The target is a bacterial DUF2267 domain-containing protein.

Target sequence: MAMHVAAFEKTIEKSNAWIRELMQDLEWNDPQRAYRALRVVLHALRDHLPLGETAQLGAQLPMLLRGLYFEGWRPADRLAKERHEADFLLRVAEYFDNDSELETVGDLSRMVSAVFRILSRHVSRGEIADIVHLLPRELREYWA

Starting minibinder sequence: SRVRRKMREVRRLAREALRLARSSEDREDAREFLSSAERAAANRGRSESRIVLKLELLIDALRKIIERLRAQ

This is the structural model for those sequences.
């Protein structure tokens, strides 16, 4: 067997555990679909948070998911002034344009809420509170 | 078509939101949601069901603005 780095094996296990939790919460049986859901919601959060808060959330992610979270990030880009719930959900809907199982606003809302719930289980309560305060008001109830 | 029906609803709601708006921020929000709906409906690379989903998101957003404004 090739030599293994324990930290790499551990982050794969932790990242897969998040995927399994998400699948369980959504009652999905496709891990690639759950991966796409986690990716798009993390990227939307990354792009809607101020730089310092983006970094603070990243510090609490498993190492592999932290890499995913920062993939393709362009922190110099300015976000639009209007950060409504609809803007967040439109971005998610566009990412899933070719997914035949996400057909309603309710489906998208449940998916986003499930990802937020996973974050609430693993990220410190103080960091979650900071994030919730910074997001559009209509998204705050998603963190129940 | 479903897209045409949903676009009529978006335009109706946007006009109502603009009529009720008391701030430049509320007027800008309504205009941006309408613009987003126009762009979504014009995207020929998307299926009707996907366009309709995006239009429903924007309809919900406009309804929330109107509800808030009517309650004030």
């Amino acid at each position: 067997m090739a030599m293994h780095v324990a930290a790499f094996e551990k982050t794969i296990e932790k990242s897969n555990a998040w995927i399994r939790e998400l699948m369980q919460d959504l009652e999905w049986n496709d891990p690639q679909r759950a991966y796409r859901a986690l990716r798009v919601v993390l990227h939307a959060l990354r792009d809607h948070l101020p730089l310092g808060e983006t970094a603070q959330l990243g510090a609490q992610l498993p190492m592999l998911l932290r890499g995913l979270y920062f993939e393709g990030w362009r922190p110099a880009d300015r976000l639009a002034k209007e950060r409504h719930e609809a803007d967040f959900l439109l971005r998610v809907a566009e990412y899933f344009d070719n997914d035949s199982e996400l057909e309603t606003v309710g489906d998208l809302s449940r998916m986003v809420s499930a990802v937020f719930r996973i974050l609430s289980r693993h990220v410190s309560r103080g960091e979650i509170a900071d994030i919730v305060h910074l997001l559009p008001r209509e998204l705050r109830e998603y963190w129940a | 078509s479903r897209v045409r029906r949903k676009m009529r609803e978006v335009r109706r709601l946007a006009r109502e939101a603009l009529r009720l708006a008391r701030s430049s921020e509320d007027r800008e929000d309504a205009r941006e949601f309408l613009s987003s709906a126009e762009r979504a409906a014009a995207n020929r690379g998307r299926s009707e069901s996907r366009i309709v989903l995006k239009l429903e998101l924007l309809i919900d957003a406009l309804r929330k603005i109107i509800e808030r404004l009517r309650a004030q």

All structures were modelled, and every effect on binding was predicted from those models rather than measured.

## Design 1: F33T and L58P

Together, F33T and L58P appeared to impair predicted binding severely. Binder F33, on helix 2, had rested against target H84 and A86, and L58, on helix 3, against target L90. Both replacements only grazed those partners, and binder R50 lost its hydrogen bond to the target's F96 backbone. Proline may also have strained the helix, though neither edit could be blamed alone. The starting sequence remained the current lead.

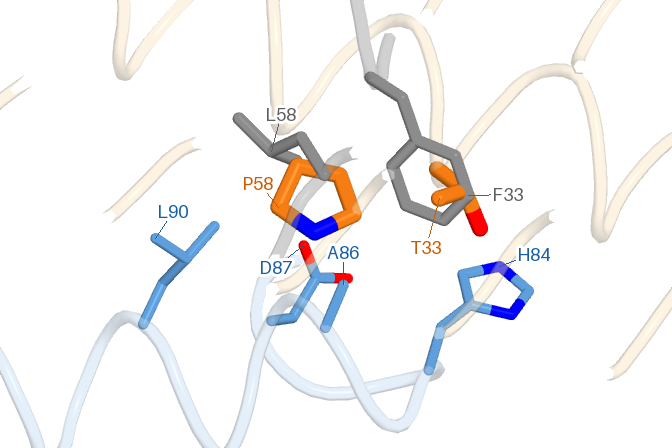
F33T and L58P near target H84, A86, D87 and L90, with old side chains gray, new ones orange and target residues blue. Only one of the repeated predictions is pictured each time, with dashes for its possible hydrogen bonds; the description keeps to bonds found in a majority of the models.

## Design 2: S36K

S36K was predicted to enhance affinity. On helix 2, serine had made no lasting target contact, whereas the longer, positive lysine formed a salt bridge with target D87, the likely source of the gain. R50's bond to the target's F96 backbone disappeared here too, suggesting it was dispensable. This design became the current lead.

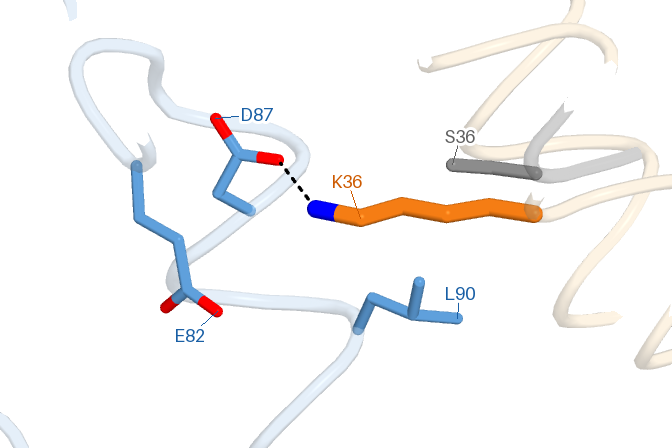
S36K beside target E82, D87 and L90.

## Design 3: L57Y and A61F

For L57Y with A61F, the prediction was much weaker binding than the current lead's. On helix 3, L57 had nestled among the hydrophobic target residues L89, L90, V105 and L108. Tyrosine traded L90 for target A93, while F61 reached target L89, E138 and L139 where alanine had only skimmed A86. Binder E25 also lost its salt bridge to target R83. The added bulk may have shifted the binder, and both edits were dropped.

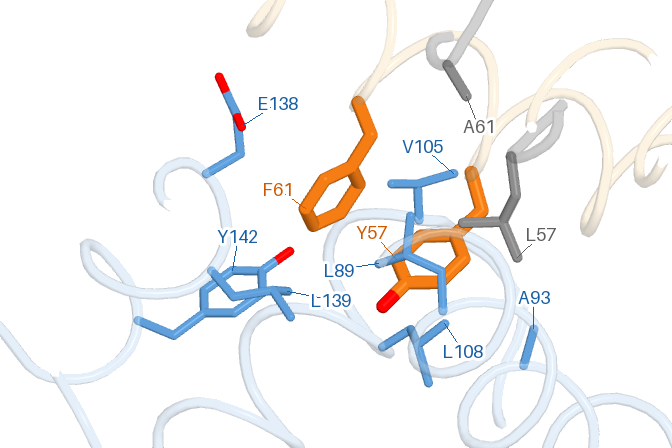
L57Y and A61F among target L89, A93, V105, L108, E138 and L139.

## Design 4: K54E

On this prediction, K54E left binding about the same. The helix 3 lysine had lain against target L90, A93 and E94 and paired with D97; glutamate kept only L90. Rearrangements elsewhere, including a new salt bridge from binder K36 to target E82, may have compensated. The current lead kept K54.

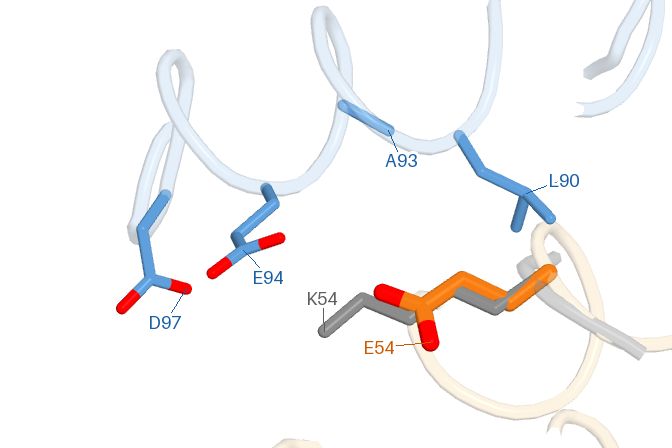
K54E with target L90, A93, E94 and D97.

## Design 5: E32L

E32L did not noticeably move predicted binding. Neither glutamate nor leucine engaged the target consistently from this helix 2 position, so the added hydrophobic surface presumably had nothing to settle against. The edit was not kept.

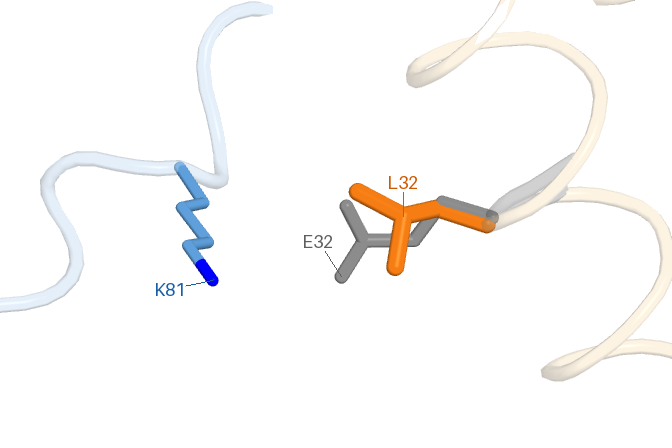
E32L near target K81.

## Design 6: L57I

L57I appeared to improve binding in the model. Isoleucine, which branches closer to the backbone, retained target L89, L90 and L108 and exchanged V105 for A86. Binder R46 and K54 gained salt bridges to target E94, K54 giving up D97, and R50 regained the target's F96 backbone. A new shape of the same size may have seated helix 3 better. This design became the current lead.

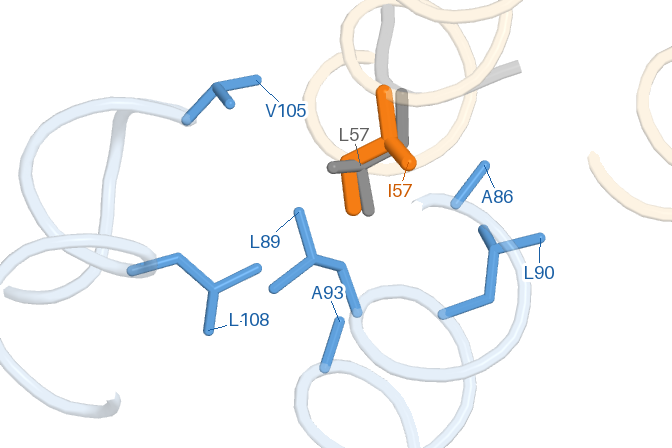
L57I amid target A86, L89, L90, V105 and L108.

## Design 7: R8A

The R8A variant was computed to be affinity-neutral. Position 8, on helix 1, had no persistent target partner before or after, which probably explains why losing its charge mattered little. R8 stayed.

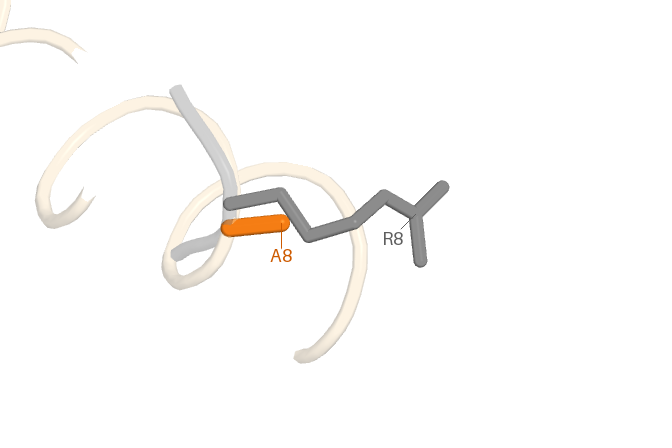
R8A, with no target residue close enough to draw.

## Design 8: R46Y

With R46Y, predicted binding was essentially unchanged from the current lead. The loop arginine had formed salt bridges with target E94 and D97, while tyrosine leaned on E94 and hydrogen-bonded to it. New hydrogen bonds from binder S47, S49 and R50, to target D97, N98 and the E94 backbone respectively, may have offset the lost charge pairing. The edit was set aside.

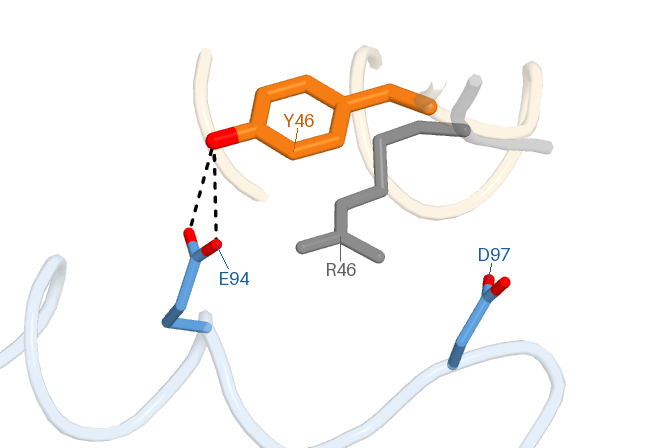
R46Y beside target E94 and D97.

## Design 9: E56L and K64N

By the model's estimate, E56L with K64N made binding little different. Both sat on helix 3. Position 56 had brushed target V105 and, as leucine, still only brushed V105 and E103. Asparagine gave up K64's salt bridge to target E85, while binder L53 gained contact with target A93. The bridge was either minor or compensated for. Neither edit was carried forward.

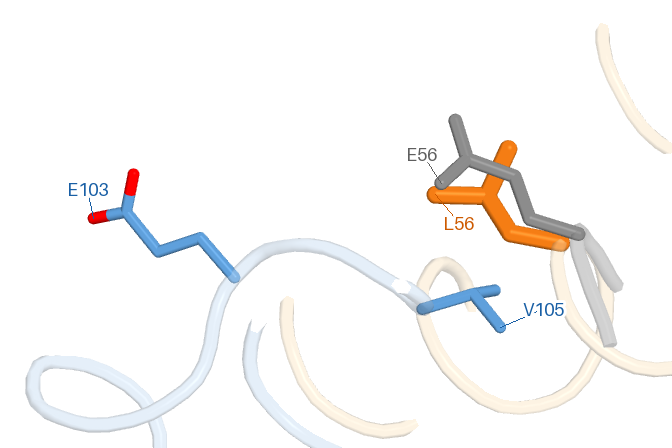
E56L near target E103 and V105.

## Design 10: D29S

D29S was worth a look because predicted binding hardly moved. On helix 2, aspartate had paired with target R83, and had both touched and hydrogen-bonded to H84. Serine preserved just the hydrogen bond, suggesting that a negative charge was not essential here. The current lead retained D29.

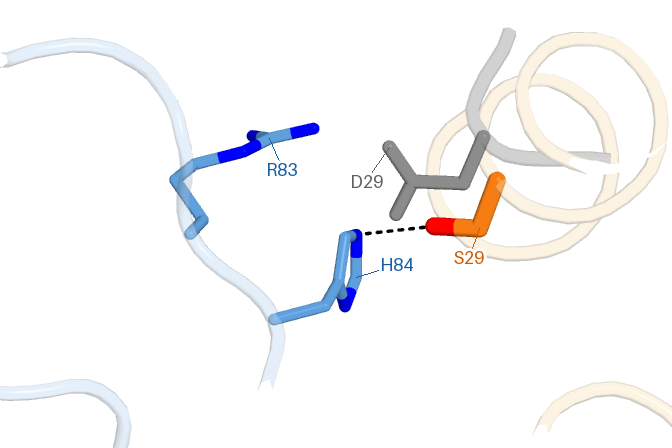
D29S with target R83 and H84.

## Design 11: R46K and A61V

R46K with A61V appeared to impair modelled binding. Lysine held on to target E94 but lost arginine's bridge to D97. Valine pressed against target A86 more than alanine had, and binder F33 lost its contact with that residue. Crowding at A86 or the missing bridge could account for the decline, but the edits were not separated. Both were discarded.

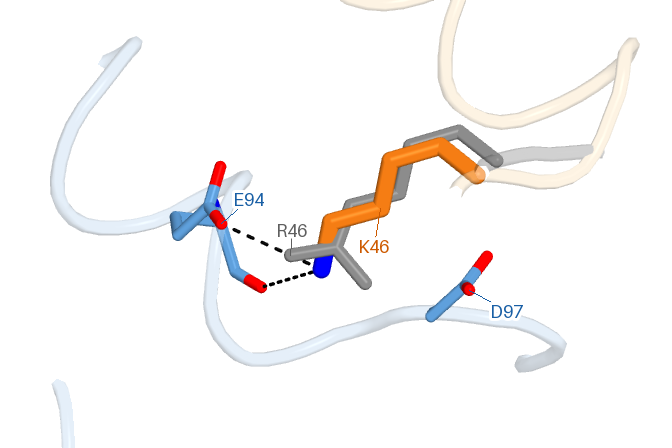
R46K next to target E94 and D97.

## Design 12: L53F

L53F was predicted to reduce affinity. The helix 3 leucine had lain against target T104 and V105. Phenylalanine kept T104 and reached A93 and L108, but lost V105. The contacts alone did not explain the decline; perhaps the rigid ring fitted less comfortably. L53 stayed.

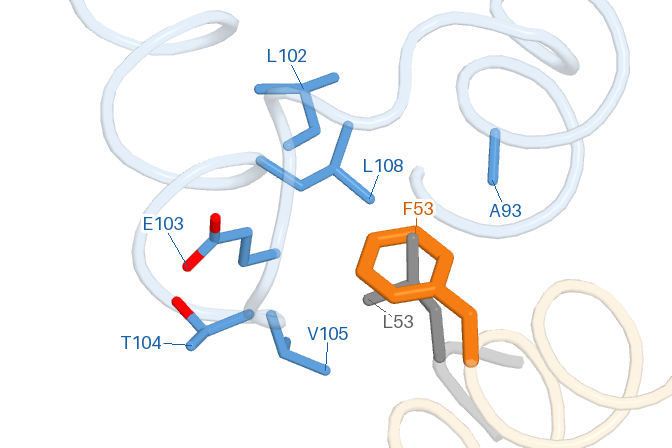
L53F among target A93, T104, V105 and L108.

## Design 13: L53E and A61V

For L53E with A61V, predicted binding fell far below the current lead's. Glutamate left target T104 and V105 for L102 and sat near the similarly negative E103, while valine again met target A86. New polar contacts from binder S47, S49 and R50 did not rescue the design. Lost hydrophobic packing and charge repulsion were plausible causes, though A61V may have contributed. Neither edit was kept.

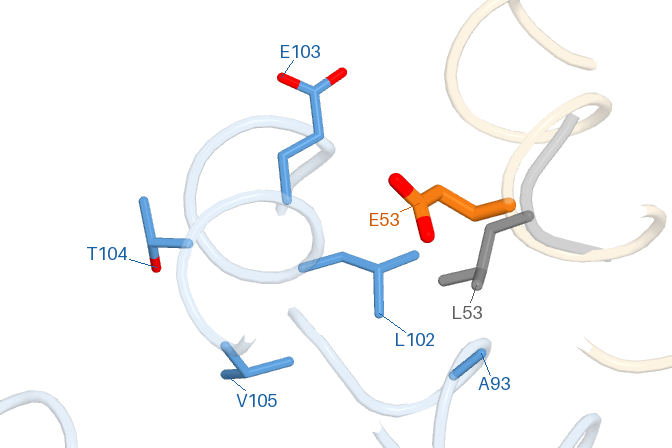
L53E near target L102, E103, T104 and V105.

## Design 14: M7L

On this prediction, M7L made no appreciable difference to binding. As with its helix 1 neighbour at position 8, neither the old nor the new side chain maintained contact with the target. The current lead was unchanged.

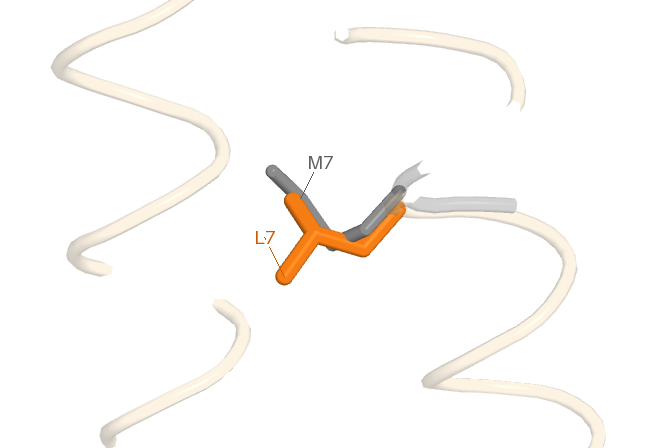
M7L, with no target residue near enough to be shown.

## Design 15: K36M and L53H

K36M with L53H sharply impaired predicted binding. Uncharged methionine could not sustain the salt bridge to target D87. Histidine swapped target T104 and V105 for L102, and binder I57 lost target L108. Disturbing both a charge pair and hydrophobic packing probably explains the drop, although each edit's share was unknown. Both were dropped.

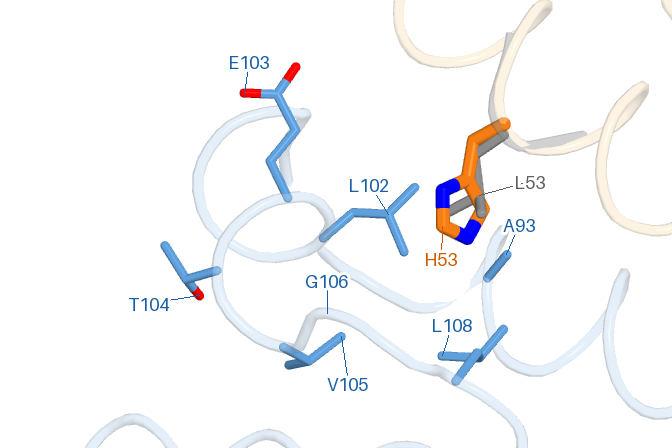
L53H with target L102, T104, V105 and L108.

## Design 16: F33A and K36D

F33A with K36D appeared to weaken binding in the model. Alanine no longer reached target H84 and A86, and aspartate placed a negative charge beside target D87, lysine's former partner. Either change could have loosened helix 2's hold. The current lead kept F33 and K36.

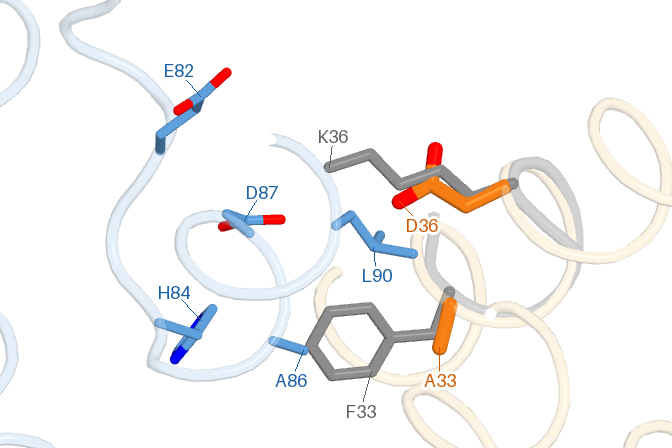
F33A and K36D near target H84, A86 and D87.

## Design 17: S49G and L58I

The variant combining S49G and L58I was predicted to enhance affinity. On helix 3, position 49 had no regular target contact as either residue, and isoleucine met target L90 as leucine had. Elsewhere, binder S47 gained a hydrogen bond to target D99, and L53 added target L102. A subtle repositioning may have helped, but neither edit could be credited alone. Both entered the current lead.

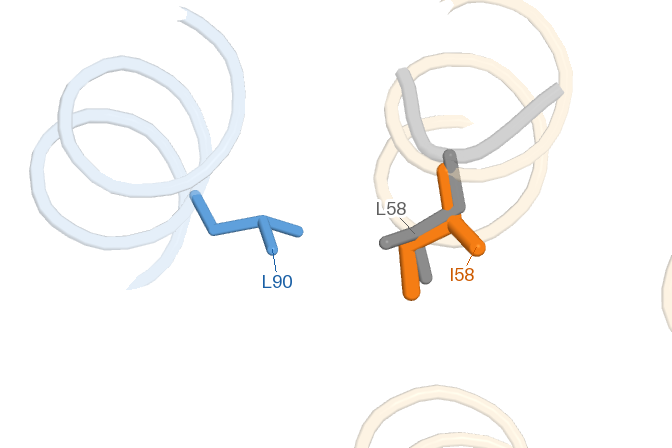
L58I beside target L90.

## What the predictions favored

The best design combined S36K, S49G, L57I and L58I, and was predicted to bind far better than the starting minibinder.

Final sequence: SRVRRKMREVRRLAREALRLARSSEDREDAREFLSKAERAAANRGRSEGRIVLKLEIIIDALRKIIERLRAQ

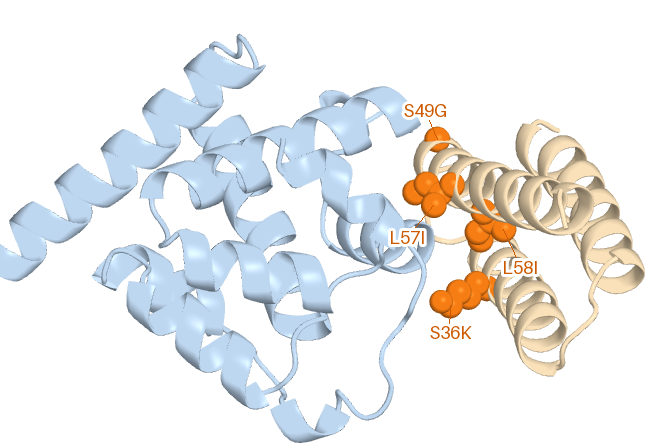
The whole final complex, with the target pale blue, the binder pale orange and side chains that differ from the start as orange spheres.

The predictions favored medium-sized aliphatic side chains along binder helix 3: leucine at 53 against target L102, T104 and V105, isoleucine at 57 against A86, L89, L90 and L108, and isoleucine at 58 against L90, the last tested only alongside G49. On helix 2, they favored keeping phenylalanine at 33 over target H84 and A86.

Around this core, they favored a positive side chain at binder 36, facing target D87. In the final model, binder R46 and K54 also paired with target E94, and R50 engaged D99 and the target backbone. Not every salt bridge seemed necessary, since replacements at binder 29, 46, 54 and 64 could leave predicted binding about level.

The predictions argued against aromatic or polar residues at binder 53. With less certainty, because these edits came in pairs, they also argued against tyrosine at 57, proline at 58, enlarging A61, shrinking F33 and removing the positive charge at 36.